Designing a nanobody against a KipI family protein

The target was a sensor histidine kinase inhibitor of the KipI family from Alphaproteobacteria, possibly one domain of the full protein. The binder was a 125-residue nanobody.

Target sequence: MGAEAKPRYLPAGESALVVEFGQTIDPALHDRVLALDAAIAGARFEGVNETVPTYRSLMVHFDPGRWTMQALAEMLDRLETAHSPRAAPKRWRIPACYDPPFGEDLAEAAAILGVREDAIVAAHSGALFRVYMYGFAPGFMYLGGSFGGLPAELQISRRATPRPPAPPGSLLIAGGQALITGVAMPTGWYAIGRTPVKTFERRRERMFFADVGDEIVFEPIDAATFEIMSAAAEAGDLVAREDTLQDSNP

Starting nanobody: DVQLVESGGGSVQAGGSLRLSCAASGKASSLQIMGWFRQAPGKEREGVAAGDFMFDLLYYADSVKGRFTVSLDNAENTVYLQMNSLKPEDTALYYCAATPDFPHFPLYSVFYDYWGQGTQVTVSS

Co-folded model of the target and the binder:
């Protein structure tokens, strides 16, 4: 089904309901995901156990002893989200090194896209990203444009053959998406840089420093600065900086 | 758009093997996950196996682990299902499905945008 104003309510197993807002990666659809998630959190329904956002849907886990799927769907459909304020998203400035020995796939990506390497770097460091979701692989932070799709210089199709494992903190692009890795894993994405930031760290008060819906801006750093910041991050420090969020954001 | 074409279905005796394939065309290079679902007569559609083009991850339903192998050909945007040690309860219409973004639960049909027409697998006792 194509995207419509009305969401779809889709059973998932016996104890989860998926509320699907559309079939594309679109900040407007994701805004609806976040608004529903905030409304559910505020309502504190007994028997609603957790929610899991994606780019375009919200999965709602529930106690089947307290809810039927039909009753939950009807309740969620009535839930007022248009006037439910959610906390303003934070904006994080994340150090990113695009210089050797990092950015291992930058030359390859530039050749495929027919652009200069510095154009990819400028597009990535100049973009305002949003955290759309976390993957089941620990610390994988899925990003997209905060107000629209990514620039053409970041629009690269996935690899025909997965590359050898990209290290943790790799800055990946493919398929109109961007990602920060949390663990080393073979990938069909292109590694254009590296961050010393750990997206997940058990020793921090907030293990995931950014919430789904928060914004990300990458700040280029050189390799010497990367090594200093990487040592701090390995000691447990957060090397991303929180910024002042602008109220004019959609 | 994306079109999915399954092939390789047929009839086999219990203990036998079949290999299904599904090729994606159109905007197929945008796909992240392709998977196999099945629906036996009188039963709900269920996830069988899926593969992730982006992260080389494979997923299996408990009922098929050790007997079925899913594999991907990234260059051809194709998913395969090697089905060994087939049982009569594996008899079903097998559907290929695909999605361009990462699903939280790759064996749940709700997360798939594109579907093939299905290919019949019949396992006789």
């Amino acid at each position: 089904m194509g995207a419509e104003a009305k969401p779809r309510y889709l059973p998932a197993g016996e104890s989860a309901l998926v509320v699907e807002f559309g079939q594309t990666i679109d900040p407007a659809l994701h805004d609806r995901v976040l608004a529903l998630d905030a409304a559910i959190a505020g309502a504190r329904f007994e028997g609603v156990n957790e929610t899991v956002p994606t780019y375009r849907s919200l999965m709602v886990h529930f106690d089947p002893g307290r809810w039927t799927m039909q009753a939950l769907a009807e309740m969620l459909d009535r839930l007022e989200t248009a006037h439910s304020p959610r906390a303003a998203p934070k904006r994080w400035r994340i150090p990113a090194c695009y210089d050797p020995p990092f950015g291992e796939d930058l030359a390859e990506a530039a050749a495929i896209l027919g652009v200069r390497e510095d154009a990819i770097v400028a597009a990535h460091s100049g973009a305002l990203f949003r955290v759309y979701m976390y993957g089941f692989a620990p610390g994988f932070m899925y990003l997209g444009g905060s107000f629209g799709g990514l620039p053409a210089e970041l629009q690269i199709s996935r690899r025909a053959t997965p590359r050898p494992p990209a290290p943790p903190g790799s800055l990946l692009i493919a398929g109109g998406q961007a990602l920060i890795t949390g663990v080393a894993m073979p990938t069909g994405w292109y590694a254009i840089g590296r961050t010393p930031v750990k997206t997940f760290e058990r020793r921090r008060e907030r293990m995931f420093f950014a919430d789904v819906g928060d914004e990300i801006v990458f700040e280029p750093i050189d390799a010497a600065t990367f090594e200093i910041m990487s040592a701090a991050a390995e000691a447990g420090d957060l090397v991303a900086r929180e910024d002042t969020l602008q109220d004019s954001n959609p | 758009d994306v079109q999915l074409v399954e092939s390789g279905g047929g009839s086999v005796q219990a203990g036998g093997s079949l290999r299904l394939s599904c090729a994606a065309s159109g905007k197929a290079s945008s796909l992240q996950i392709m998977g196999w679902f099945r629906q036996a007569p009188g039963k709900e559609r269920e996830g069988v196996a899926a593969g992730d083009f982006m992260f080389d991850l494979l997923y299996y339903a408990d009922s098929v682990k050790g007997r079925f192998t899913v594999s991907l050909d990234n260059a051809e945007n194709t998913v395969y299902l090697q089905m060994n040690s087939l049982k009569p309860e594996d008899t079903a219409l097998y559907y290929c499905a695909a999605t361009p973004d990462f699903p939280h639960f790759p064996l749940y049909s709700v997360f798939y945008d594109y579907w093939g027409q299905g290919t019949q697998v019949t396992v006789s006792s």

Residues are numbered sequentially along each chain, without an antibody numbering scheme. The site spanned strands and loops of the target. The nanobody's CDR1 and nearby framework met the loop around target R158, CDR2 faced target F136, F140 and M185 to W189, and CDR3 reached across target V18, R56 and M59.

All structures and binding effects here were computed rather than measured, and could be mistaken. Each trial mutated the best nanobody so far, called the reference.

Trial 1. Swapped into the starting design, F102W/F105W/F111S was predicted to impair binding severely. In CDR3, F102 had rested on target G135, F136 and Y142, F105 on target M59 and H61, and F111 on target V18 and M59. The variant had no reliable pose. Larger rings may have crowded the interface, or serine may have left a hydrophobic patch uncovered, but these effects could not be separated.

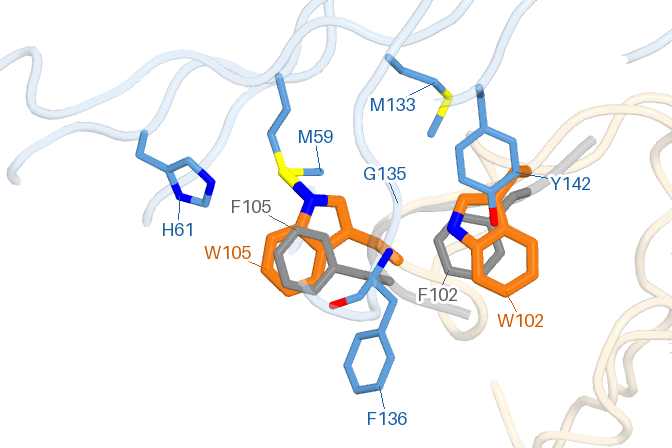
F102W and F105W near target M59, H61, F136 and Y142, with old side chains gray, new ones orange and target residues blue. Only one of the repeated predictions is pictured each time, with dashes for its possible hydrogen bonds; some don't hold up in repeat predictions, and the text doesn't count them.

Trial 2. Applied to this binder, L31F/D101L/V110T was predicted to be roughly neutral. CDR1 position 31 kept its backbone hydrogen bond to target R158. In CDR3, L101 traded a salt bridge with target R56 for packing against target I25, Y55 and R56, while T110 kept target L10 but lost V18. Binder A28 and T99 also lost hydrogen bonds. Gains and losses may have cancelled, and the reference stayed.

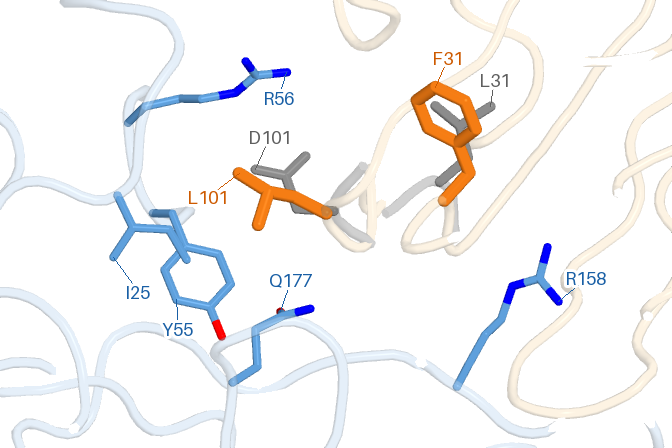
D101L and L31F with target I25, Y55, R56 and R158.

Trial 3. With S29I/D101T/F102Q, the binder was modelled to bind about as well as the reference. I29 in CDR1 gained packing and a backbone hydrogen bond with target R158, although binder A28 and N74 lost their bonds to it. T101 gave up the salt bridge and lay against target I25 and Y55. Q102 left target G135 and F136, touched M133 and hydrogen-bonded to Y142. These mutations were not kept, but they suggested that neither the charge at 101 nor the ring at 102 was indispensable.

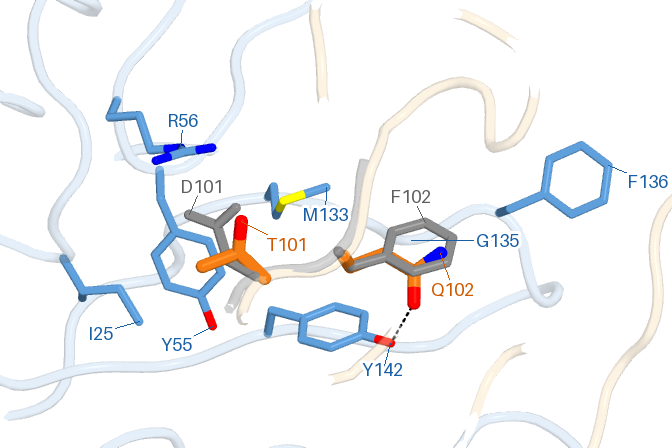
F102Q and D101T with target I25, Y55, R56, M133, F136 and Y142.

Trial 4. The complex bearing Y59E/D113R was likely far looser than the reference. Y59 in CDR2 had packed against target F136. D113 in CDR3 had formed a hydrogen bond with target Q23 and a salt bridge with R56, despite lying near the acidic E20. No dependable pose emerged. Arginine could have repelled target R56, and glutamate would be a poor partner for a phenyl ring, so either might have been responsible.

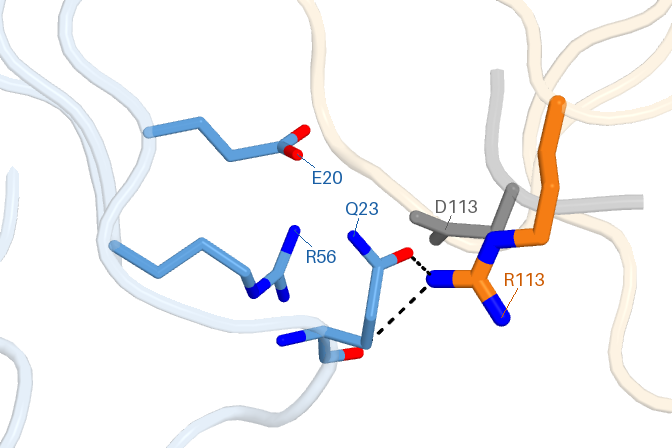
D113R with target E20, Q23 and R56.

Trial 5. Versus the reference, L31I/M54F was predicted to bind better, and it became the new reference. I31 retained the backbone hydrogen bond to target R158. Like the methionine, F54 in CDR2 packed against target R158, A174 and W189 and bonded to G188 through its backbone, though a bond to T187 disappeared. Binder F55 shifted from target T187 toward Y142. A rigid ring may have suited the space between arginine and tryptophan, but neither mutation was tested alone.

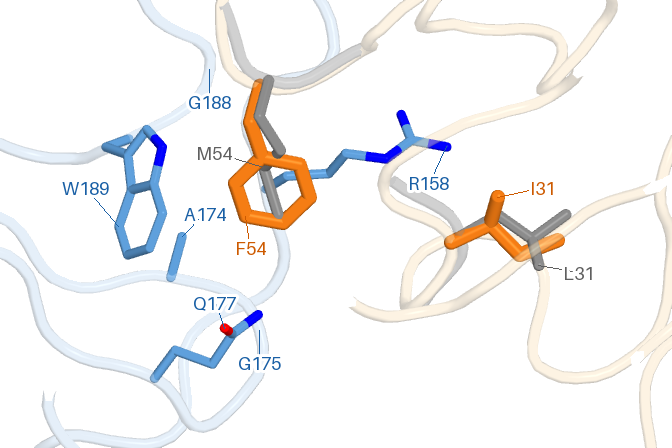
M54F and L31I with target R158, A174, G188 and W189.

Trial 6. One would expect the F53L variant to bind more weakly than the reference. This CDR2 position still packed against target R158, but framework N74 lost its hydrogen bonds with target R158 and R159, and binder F55 lost target Y142. The flat ring probably supported the arginine and its loop better than a branched side chain could. F53 was retained.

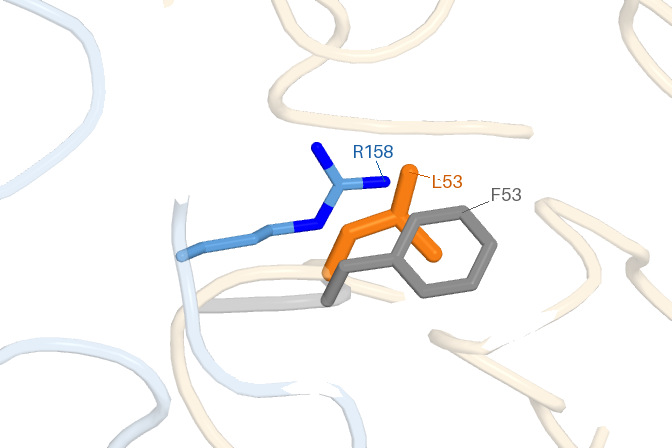
F53L with target R158.

Trial 7. Introduced into the reference, Y108N/F111L was predicted to weaken binding. In CDR3, Y108 had covered target A12 and M59, whereas N108 reached only A12. F111 had packed against target V18, which L111 merely grazed. Some CDR2 and framework contacts also vanished. The smaller side chains apparently covered this hydrophobic surface less well, though their individual costs were unknown. Both rings were retained.

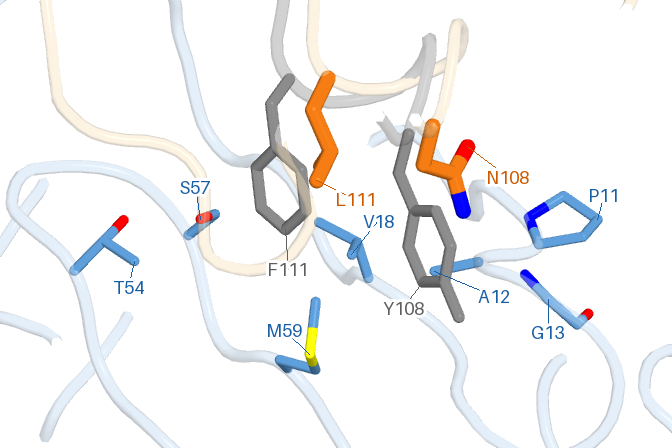
Y108N and F111L with target A12, V18 and M59.

Trial 8. On its own, D101I was predicted to be beneficial and was carried forward. Aspartate had touched target Y55 and formed a salt bridge with R56, whereas isoleucine packed against both and against I25. Binder P100 and H104 gained hydrogen bonds to target Q177 and Y134, while N74 and T99 each lost one. Nonpolar packing seemed worth more here than the charge pair. Leucine and threonine had made similar contacts without a net gain, but accompanying mutations obscured their effects.

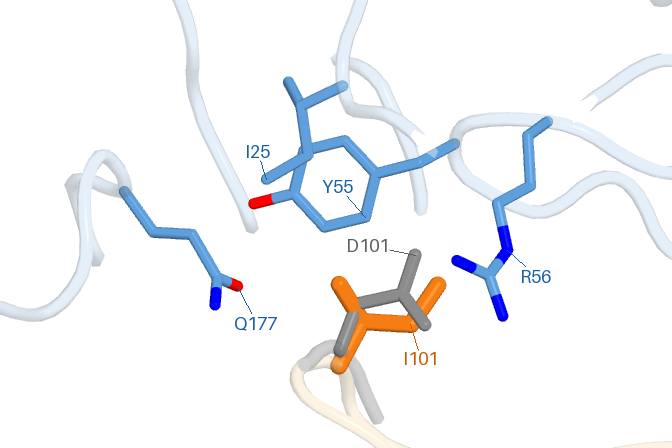
D101I with target I25, Y55, R56 and Q177.

Trial 9. With F55M/D113G, the binder was expected to hold the target more loosely, so the reference stayed. F55 had nestled among target F140, Y142, L179, M185 and P186. Methionine kept only F140 and P186 of these, adding W189. G113 lost the salt bridge to target R56 and the hydrogen bond to Q23. Poorer hydrophobic filling, lost polar bonds or both could explain the decline.

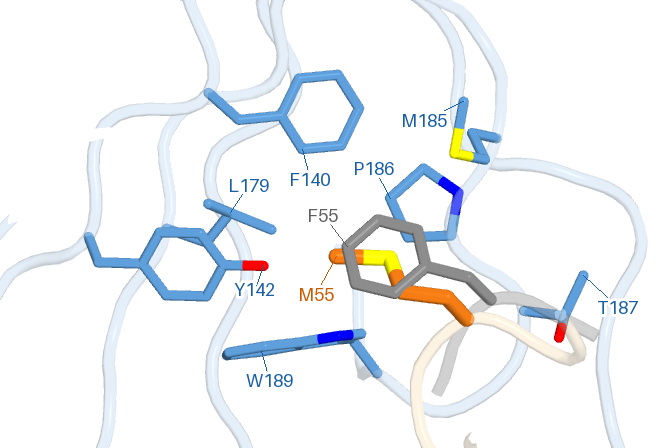
F55M with target F140, Y142, L179, M185, P186 and W189.

Trial 10. The complex bearing F53I/F55Y was likely much looser than the reference, and both mutations were dropped. I53 still touched target R158. The binder's new Y55, however, left the hydrophobic pocket, hydrogen-bonding to the backbone of target T161 and lying against P162 and P186 to G188. Binder F54 lost its backbone bonds to target T187 and G188. The pocket may have been unable to accommodate a hydroxyl, although losing the ring at 53 had already looked costly in trial 6.

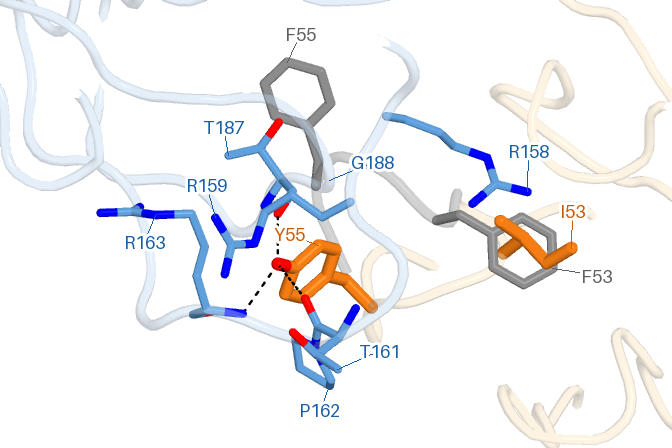
F55Y and F53I with target R158, T161, P162, T187 and G188, the old binder overlaid on the new pose.

Trial 11. Versus the reference, S29D was predicted to bind about equally well and was not adopted. Serine had already hydrogen-bonded to target S157 and, through its backbone, to R158. Aspartate kept bonds to both and added packing against S157, but formed no salt bridge with the arginine. The charge seemed to add little.

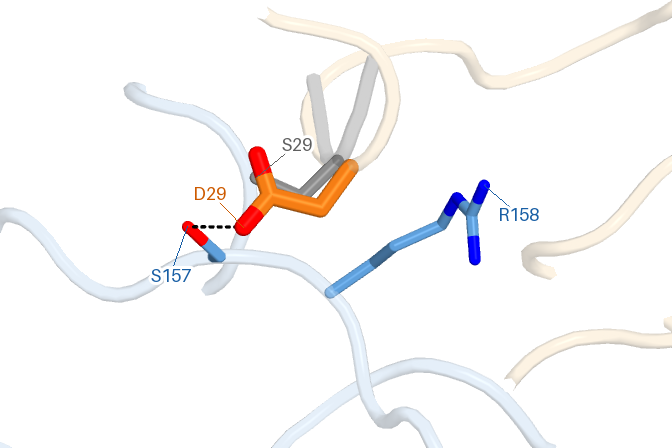
S29D with target S157 and R158.

Trial 12. One would expect the S30D/P103G variant to bind about as tightly as the reference. Neither original residue had held a steady target contact. D30 in CDR1 gained a hydrogen bond to target S157, and G103 in CDR3 brushed target M133. Binder F55, I101 and H104 gained some packing, but P100 and H104 lost hydrogen bonds and H104 left target M133. The exchange appeared even, and the reference stayed.

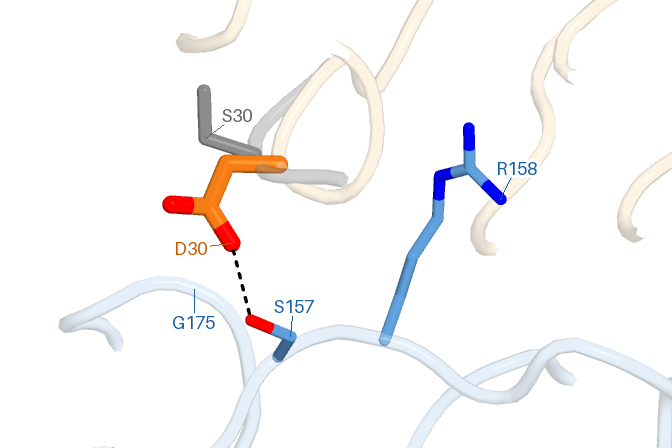
S30D with target S157, R158 and G175.

Trial 13. Swapped into the reference, S30D/F102P/P103G was predicted to strengthen binding, and all three mutations were kept. D30 and G103 made only glancing contacts. P102 retained target M133 and Y142, gave up G135 and F136, and gained Y55. Binder Q32 acquired a hydrogen bond to target Q177, and F54 and F55 gained contacts with target W189. Only F102P distinguished this variant from trial 12, so it accounted for the gain in this background. Proline followed by glycine may have shaped a turn that seated CDR3 better.

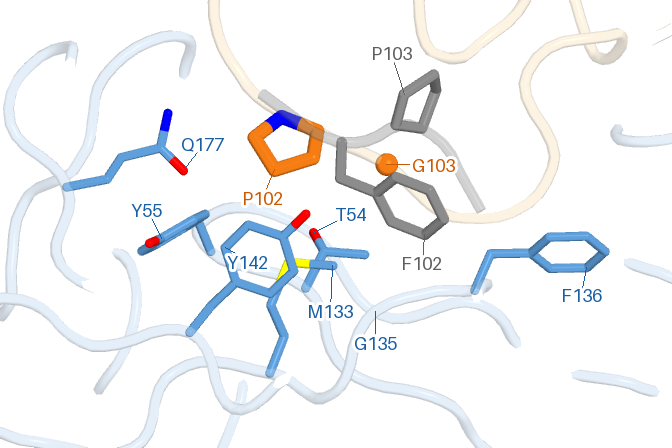
F102P and P103G with target T54, Y55, M133, F136 and Y142.

Trial 14. Applied to this binder, F54K/Y59V/H104V was predicted to be strongly detrimental and was discarded. K54 hydrogen-bonded to target Y142 and still touched W189, but lost the ring's packing against R158, A174 and G175. V59 lost only a faint contact with target F136. V104 gave up packing against target V52 and T54 and a hydrogen bond to the P53 backbone. The changes at 54 and 104 were the likelier causes, though neither was isolated.

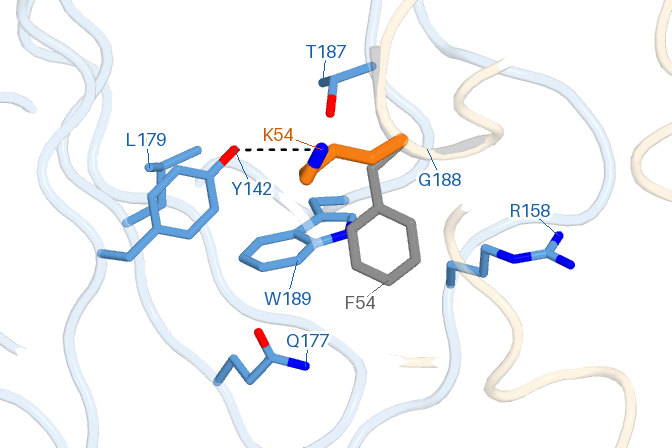
F54K with target Y142, R158, T187, G188 and W189.

The best design was therefore that of trial 13, carrying S30D/L31I/M54F/D101I/F102P/P103G. It had a confidently modelled interface and was predicted to bind far better than the starting nanobody.

Final nanobody: DVQLVESGGGSVQAGGSLRLSCAASGKASDIQIMGWFRQAPGKEREGVAAGDFFFDLLYYADSVKGRFTVSLDNAENTVYLQMNSLKPEDTALYYCAATPIPGHFPLYSVFYDYWGQGTQVTVSS

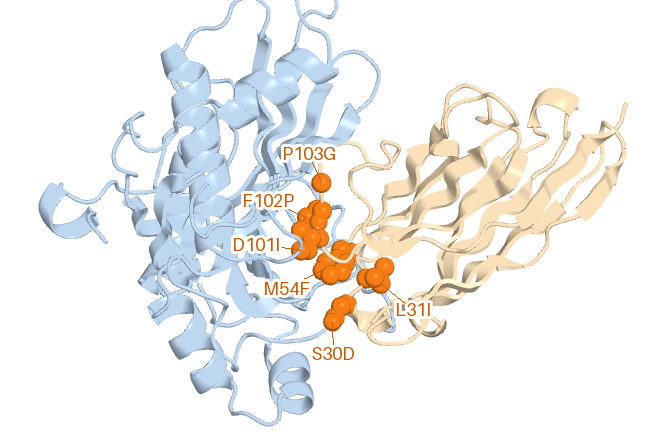
The final complex, with the target pale blue, the binder pale orange and side chains that differ from the start shown as orange spheres.

For this target, the predictions favored three phenylalanines in CDR2: F53 against target R158, F54 between target R158 and W189, and F55 in the pocket around target F140, Y142 and L179. Hydrogen bonds from the CDR1 backbone and framework N74 and N77 also held target R158. In CDR3, they favored hydrophobic isoleucine at 101 against target I25, Y55 and R56, followed by proline and glycine. The best design also kept H104 bonded to target P53, aromatic Y108 and F111 over the patch around target A12, V18 and M59, and acidic D113 paired with target R56.

The predictions argued against replacing the ring at binder position 53 with an aliphatic side chain, and showed no clear benefit from acidic residues at 29 or 30. With less certainty, because the mutations came in groups, they disfavored lysine at 54, methionine or tyrosine at 55, valine at 104, smaller side chains at 108 and 111, and removing or reversing the charge at 113.